# Mutational analysis of a minibinder against a thioesterase domain-containing protein

The target is a thioesterase domain-containing protein from Bacteria candidate phyla.

Target sequence: MRSRDPSAVPAVLRARLESEPWAHALGVEYEEIGPGYCRVALTLQPHMLNYQGYPHGGVIFSLADVAFGAACNSHGETAVALTMTITFLATVAPGLRLIAEGQERKQGRRAGFYDIRVRTADGAPVASVSCLSHRVTKRPKSPWSTQSPSTGPGATRTP

Starting minibinder sequence: SDDLDGFTEEQKAQAREYDLEELLALMEEYIEIEEAGDEDGREELLQKLSSYNAVAAAQVLFAGEDYLENKKDAPLEDYKRRLKEALLKN

Structure prediction before any mutation:
Amino acid sequence: MRSRDPSAVPAVLRARLESEPWAHALGVEYEEIGPGYCRVALTLQPHMLNYQGYPHGGVIFSLADVAFGAACNSHGETAVALTMTITFLATVAPGLRLIAEGQERKQGRRAGFYDIRVRTADGAPVASVSCLSHRVTKRPKSPWSTQSPSTGPGATRTP
Amino acid sequence: SDDLDGFTEEQKAQAREYDLEELLALMEEYIEIEEAGDEDGREELLQKLSSYNAVAAAQVLFAGEDYLENKKDAPLEDYKRRLKEALLKN
């Protein structure tokens, strides 16, 4: 079962969420997207290590941010990050594969609050991120948006 | 910075009290902004909230939204008291 809720995210929306360019640039894999939920994975590469040989904090944060972005936008209303607070928990050396799991704790009319847990594939905790989203009625126009249609013929007609 | 630990206990207590009062005022401001549909005021308020961690900012916004959705259930002062109690537990 790819969703934890019978009202699973519509296929068109899921495809849009999974198209996140930052996730693709990092090599992030989407394992599951559900309402208010996202699980993603990343296999660490040598260039993602800091100069001391540990996973770079920015990579850990980026993986959490990718999970958060999909989770908070999974309801179809555009939401942006307002505040993200990360606590790095790694008293155990992380493995080569990291998992970030975002879970909605509360969604009001505009504000949403999400917990993101980052851990190794065998379950050792790596980081915890508390995220506040805020829904917006209008987004600033991106200089890149004129070349990215909001819907493709197949994407909008596939539930 | 190193200088943050140079404050007296009285100065630290006054800063905490000021922060609490500001967060309660931001809750009221959010309520007014949402009732009026004031987009410019909303952006300014969200900027003020950005100086607080996600938990405190969330508590402020949710308290305001709870009041707006449930006005007939309790007066604003009840929601402010609940927010104050929640913030003090952080």
């Amino acid at each position: 079962m790819r969703s934890r809720d019978p009202s699973a995210v519509p296929a068109v929306l899921r495809a849009r969420l999974e198209s996140e360019p930052w996730a693709h640039a990092l090599g992030v894999e989407y394992e599951e997207i559900g309402p208010g939920y996202c699980r993603v994975a990343l296999t660490l590469q040598p260039h993602m290590l800091n100069y001391q040989g540990y996973p770079h904090g920015g990579v850990i944060f980026s993986l959490a941010d990718v999970a958060f972005g999909a989770a908070c936008n999974s309801h179809g209303e555009t939401a942006v990050a307002l505040t993200m607070t990360i606590t790095f928990l790694a008293t155990v050396a992380p493995g080569l594969r990291l998992i970030a799991e975002g879970q909605e704790r509360k969604q009001g009319r505009r504000a949403g609050f999400y917990d993101i847990r980052v851990r190794t594939a065998d379950g050792a905790p790596v980081a915890s991120v508390s995220c506040l989203s805020h829904r917006v009625t209008k987004r600033p126009k991106s200089p890149w948006s004129t070349q990215s249609p909001s819907t493709g013929p197949g994407a909008t007609r596939t539930p | 910075s190193d200088d943050l630990d140079g404050f007296t206990e009285e100065q630290k207590a006054q800063a905490r009290e000021y922060d609490l009062e500001e967060l309660l005022a931001l809750m009221e401001e959010y309520i007014e902004i949402e009732e009026a549909g004031d987009e410019d005021g909303r952006e300014e308020l969200l900027q003020k909230l950005s100086s607080y961690n996600a938990v405190a900012a969330a508590q402020v916004l949710f308290a305001g939204e709870d009041y707006l959705e449930n006005k007939k259930d309790a007066p604003l002062e009840d929601y402010k008291r609940r927010l104050k109690e929640a913030l003090l537990k952080n």

All structures and binding outcomes are computational predictions, and none has been measured.

## Step 1: p.Glu34Asp

The mutation p.Glu34Asp, in binder helix 2, leaves the modelled interaction about as strong as before. The starting design cannot be placed reliably on the target, whereas the variant's Asp34 forms a salt bridge with target Arg109. This charge pair brings no overall advantage, so the starting design remains the incumbent, the best design so far.

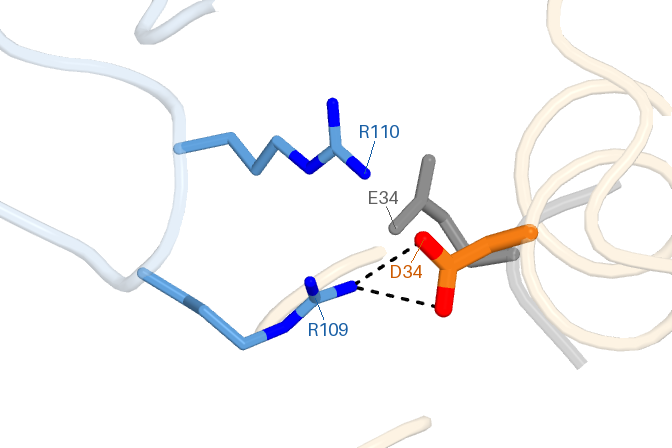
The mutation p.Glu34Asp with target Arg109 and Arg110, showing the old side chain in gray, the new one in orange and target residues in blue. Each close-up shows one of several predicted models, with close polar atoms joined by dashes; the discussion ignores those that don't recur across predictions.

## Step 2: p.Tyr52Asn and p.Glu65Lys

Combining p.Tyr52Asn in a binder loop with p.Glu65Lys in helix 4 is expected to reduce affinity. Neither design has a dependable binding mode, so contacts cannot explain the loss. Removing an aromatic ring, reversing a charge or both may be responsible, and the pair is discarded.

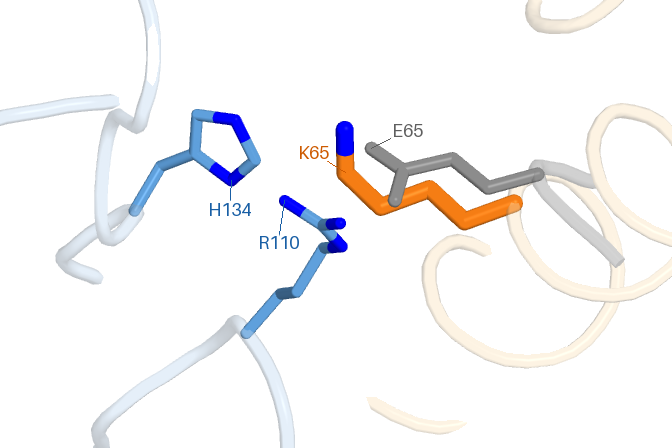
The mutation p.Glu65Lys with target Arg110 and His134, the old binder superimposed on the new pose.

## Step 3: p.Tyr52Ser and p.Phe62Gln

The variant carrying p.Tyr52Ser in the same loop and p.Phe62Gln in helix 4 is inferior by the score and is dropped. Both mutations exchange an aromatic side chain for a smaller, polar one. This may leave less hydrophobic surface to bury, but the binder's placement is too uncertain to tell.

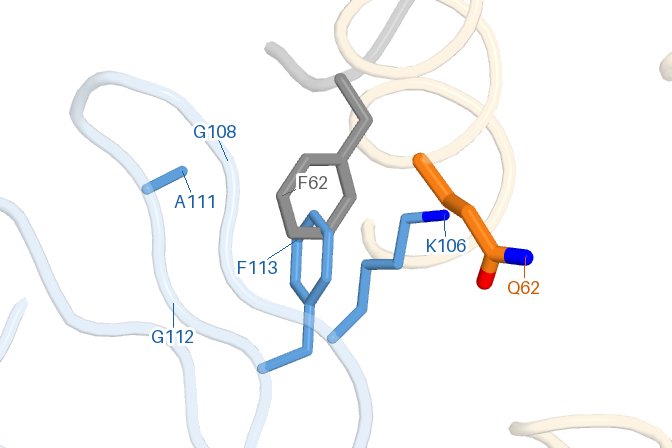
The mutation p.Phe62Gln with target Lys106, Gly108, Ala111, Gly112 and Phe113.

## Step 4: p.Ala54His and p.Ala58Val

With p.Ala54His and p.Ala58Val, one turn apart on binder helix 4, the modelled interaction gets weaker. Both add bulk to the same helical face, which could hinder a close approach, although neither design offers reliable contacts to confirm this. The alanines stay.

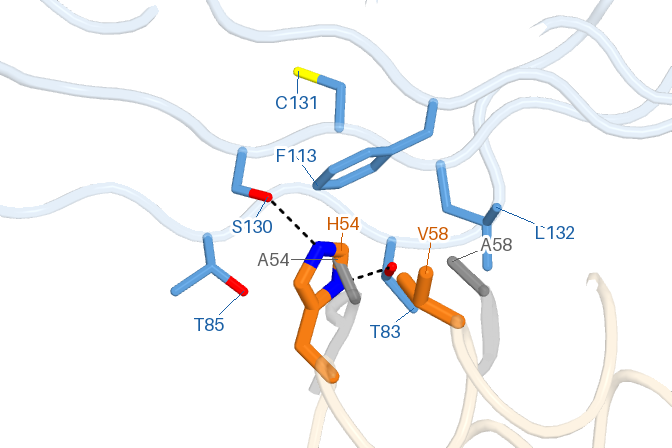
The mutations p.Ala54His and p.Ala58Val with target Thr83, Thr85, Phe113 and Ser130 to Leu132.

## Step 5: p.Ala54Pro

Introducing p.Ala54Pro at the start of binder helix 4 leaves predicted affinity essentially unchanged, and the incumbent stands. The binding mode is still unresolved. Proline is compact and often fits the first turn of a helix, which may explain why it is tolerated.

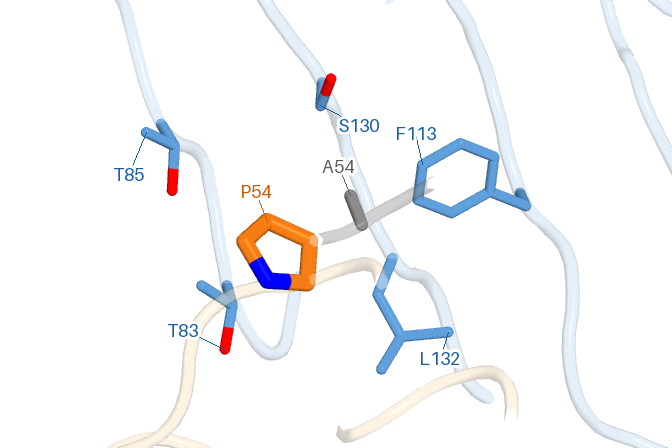
The mutation p.Ala54Pro with target Thr83, Thr85, Phe113, Ser130 and Leu132.

## Step 6: p.Glu34Leu and p.Glu69Asp

Together, p.Glu34Leu in helix 2 and p.Glu69Asp in helix 4 are level with the incumbent by the score. Binder Leu34 only grazes target Arg110, while binder Asp69 forms a salt bridge with target Arg109. Losing an acid near these arginines might offset the bridge, but the effects are not separated. Neither mutation is kept.

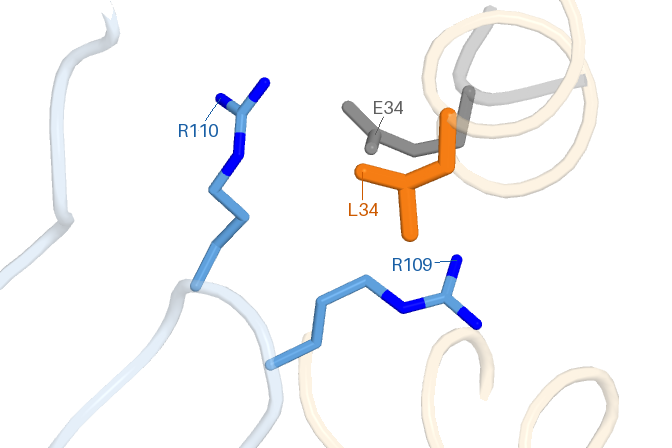
The mutation p.Glu34Leu with target Arg109 and Arg110.

## Step 7: p.Asp5Glu, p.Gln11Glu and p.Ala57Gly

With p.Asp5Glu in a loop, p.Gln11Glu in helix 1 and p.Ala57Gly in helix 4, the modelled interaction gets stronger, and this variant becomes the incumbent. Unlike the starting design, it can be placed on the target. However, neither new glutamate makes a persistent contact, and binder Gly57 merely brushes target Leu132. These contacts do not account for the gain, and no single mutation can be credited.

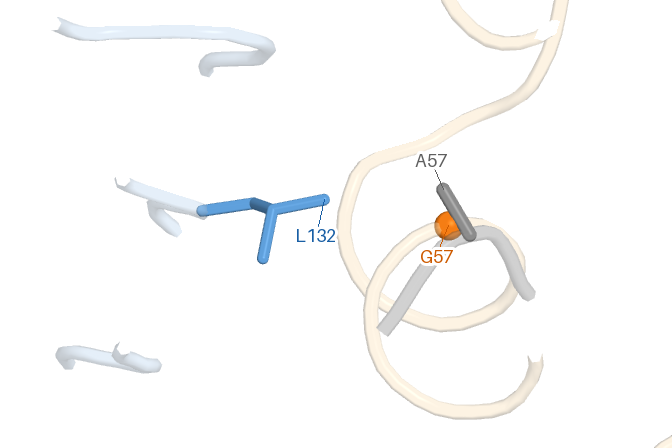
The mutation p.Ala57Gly with target Leu132.

## Step 8: p.Gly57Ala

The reversion p.Gly57Ala in helix 4 makes no appreciable difference to predicted affinity, so binder Gly57 stays. Alanine keeps the marginal contact with target Leu132 and adds an equally faint one with target Thr83. Either small residue appears acceptable, suggesting that the preceding gain does not depend on glycine.

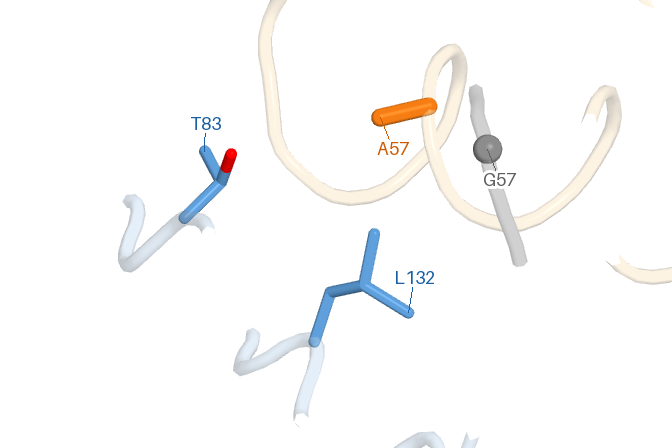
The mutation p.Gly57Ala with target Thr83 and Leu132.

## Step 9: p.Ser50Gly and p.Glu69Asp

Pairing p.Ser50Gly in helix 3 with p.Glu69Asp in helix 4 is expected to enhance affinity, and both are carried forward. Binder residue 50 skims target Thr83 before and after. Binder Glu69 has no lasting partner, whereas Asp69 forms a salt bridge with target Arg109.

The shorter acid may hold its carboxylate in a better position for the arginine. That remains an inference, because the mutations arrive together and the same bridge accompanies no net gain in step 6.

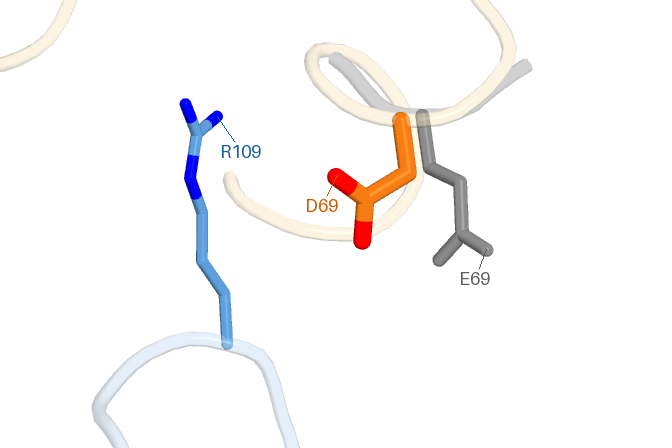
The mutation p.Glu69Asp with target Arg109.

## Step 10: p.Val55Ala and p.Glu65Met

When helix 4 receives p.Val55Ala and p.Glu65Met, the modelled interaction gets much weaker. In the incumbent, binder Val55 rests against target Phe113. Binder Glu65 lies along target Arg109 and Arg110 and hydrogen-bonds to the backbone of both, as well as that of Ala111.

The variant loses any well-defined binding mode and is rejected. Alanine offers less surface to the aromatic ring, and methionine cannot replace a carboxylate as a hydrogen-bond acceptor. Either change could underlie the loss.

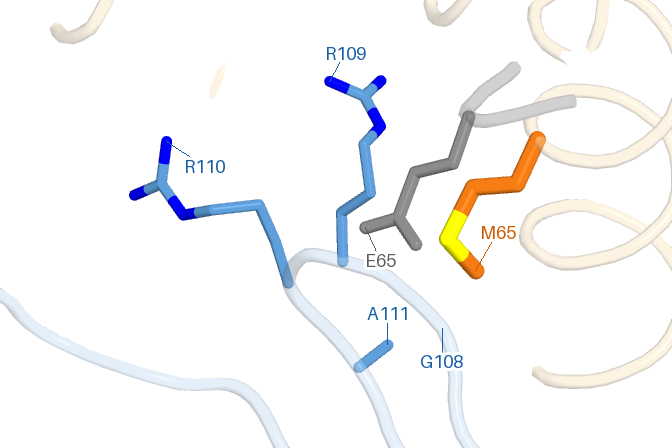
The mutation p.Glu65Met with target Gly108, Arg109, Arg110 and Ala111.

## Step 11: p.Leu83Phe

The single mutation p.Leu83Phe, in binder helix 5, is superior by the score and joins the incumbent. Neither side chain steadily touches the target, but contacts appear elsewhere. Target Arg105 gains a backbone hydrogen bond with binder Gly6 and a salt bridge with binder Glu11, while binder Phe7 settles against target Phe113. The larger residue may alter the binder's internal packing so that its N-terminal segment meets these target strands.

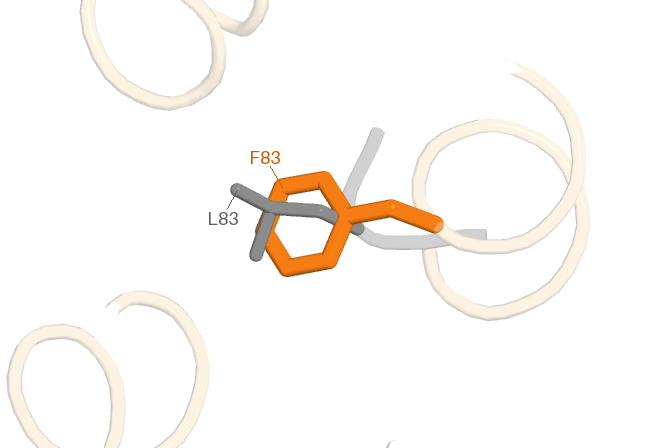
The binder mutation p.Leu83Phe, with no target residue near enough to draw.

## Step 12: p.Glu5Asp, p.Gly57Ala and p.Asp69Glu

Three reversions, p.Glu5Asp in the N-terminal loop with p.Gly57Ala and p.Asp69Glu in helix 4, are expected to reduce affinity and are not adopted. Binder residue 5 keeps its backbone hydrogen bond to target Lys106, and binder residue 57 still grazes target Leu132. Binder Glu69 lies against target Arg109 but lacks the salt bridge that aspartate makes.

Elsewhere, binder Ala54 loses its packing against target Cys131. Binder Phe7 and Glu65 gain packing against target Lys106 and Ala111, respectively, and binder Glu34 gains a salt bridge to target Arg109. The losses may outweigh these additions, though no mutation is isolated as the cause.

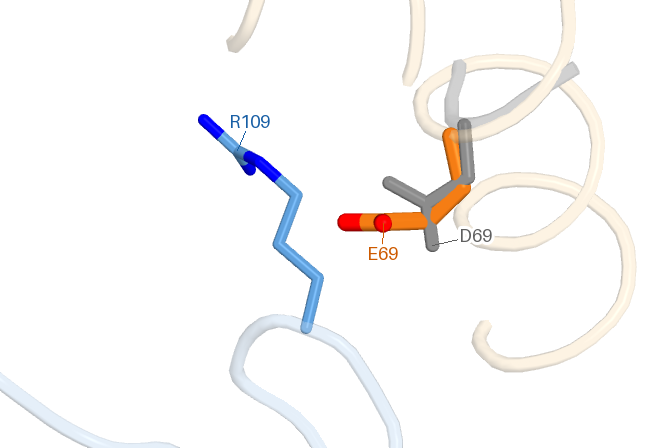
The mutation p.Asp69Glu with target Arg109.

## Step 13: p.Glu5Asp, p.Val55Phe and p.Phe62Leu

Combining the loop mutation p.Glu5Asp with p.Val55Phe and p.Phe62Leu in helix 4 is far inferior by the score, and the incumbent is retained. Before mutation, binder Glu5 has a backbone hydrogen bond to target Lys106, and binder Val55 meets target Phe113. Binder Phe62 covers target Lys106 to Gly108 and Ala111 to Phe113.

The variant no longer docks reliably. Leucine may cover this broad patch less well than a flat ring does, and phenylalanine at binder position 55 may crowd the interface. The three effects cannot be separated.

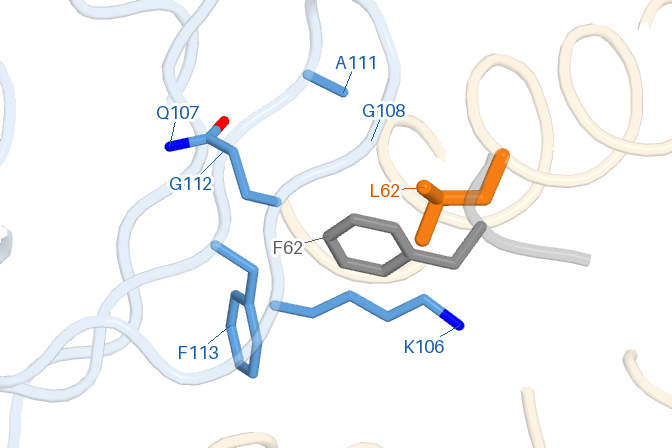
The mutation p.Phe62Leu with target Lys106 to Gly108 and Ala111 to Phe113.

## Step 14: p.Glu17Gln

After p.Glu17Gln in binder helix 1, the modelled interaction gets stronger, and the mutation is kept. Neither residue engages the target consistently, so direct contacts give no explanation. Removing a negative charge at nearly constant size might ease repulsion within this acidic binder.

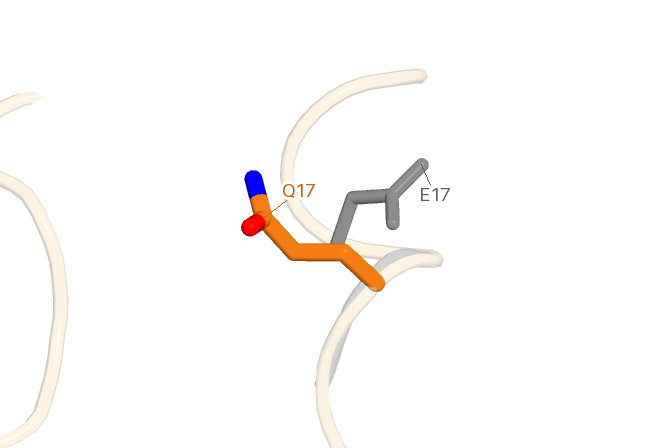
The mutation p.Glu17Gln, with the old binder superimposed on the new pose and no target residue near enough to draw.

## Step 15: p.Ile31Ala and p.Asn53Asp

The mutations p.Ile31Ala in helix 2 and p.Asn53Asp in the loop before helix 4 are together expected to enhance affinity, and both enter the incumbent. Binder residue 31 has no stable target contact in either form, and binder residue 53 sits against target Thr85 in both. The contacts therefore leave the gain unexplained. Aspartate often stabilizes the start of a helix, but altered packing around Ala31 could also contribute.

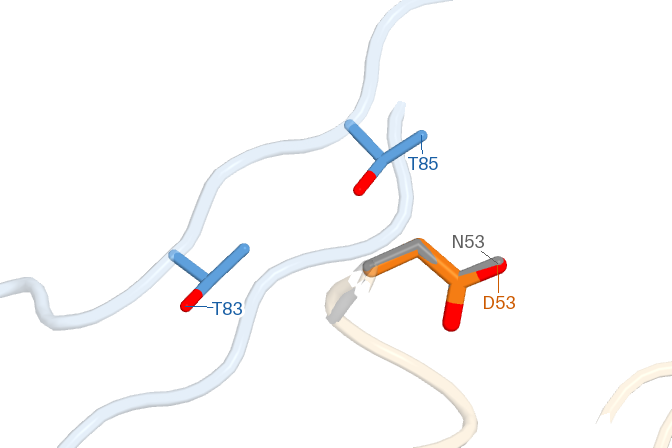
The mutation p.Asn53Asp with target Thr83 and Thr85.

## Final design

The incumbent after step 15 is the best design overall and is far superior to the start by the score, with a confidently predicted interface. It carries p.Asp5Glu, p.Gln11Glu, p.Glu17Gln, p.Ile31Ala, p.Ser50Gly, p.Asn53Asp, p.Ala57Gly, p.Glu69Asp and p.Leu83Phe.

Final sequence: SDDLEGFTEEEKAQARQYDLEELLALMEEYAEIEEAGDEDGREELLQKLGSYDAVAGAQVLFAGEDYLDNKKDAPLEDYKRRFKEALLKN

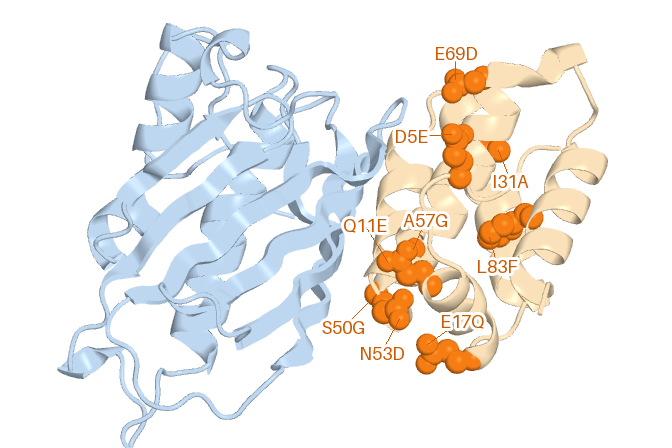
The final complex, with the target in pale blue, the binder in pale orange and side chains that differ from the start as orange spheres.

## What the predictions favor

The predictions favor a binder whose helix 4 lays a compact, nonpolar face on the target's strands. Binder Ala54 fits against target Thr83, Ser130 and Cys131 and makes a backbone hydrogen bond to Thr85. Binder Val55 and Ala58 meet target Phe113, binder Leu61 covers target Ala111 and Leu132, and the ring of binder Phe62 spans the patch between target Lys106 and Phe113. Glycine or alanine suits binder position 57.

Acids are favored opposite the target's arginine-bearing loop. Binder Glu65 hydrogen-bonds to its backbone, while binder Asp69 and Glu34 pair with target Arg109 and Arg110, respectively. Around this core, binder Gly6 and Glu11 hold target Arg105, and binder Phe7, Tyr30 and Leu46 meet target Phe113, His134 and Leu82, respectively. Binder Phe83 and Gln17 appear to help indirectly.

The predictions disfavor combinations that enlarge both binder Ala54 and Ala58, resize Val55, or remove the Phe62 ring or Glu65 carboxylate, although none of these changes is tested alone. Positive charge facing the target loop may also be worth avoiding: binder Arg42 remains close to target Arg110, a possible repulsion that no step examines.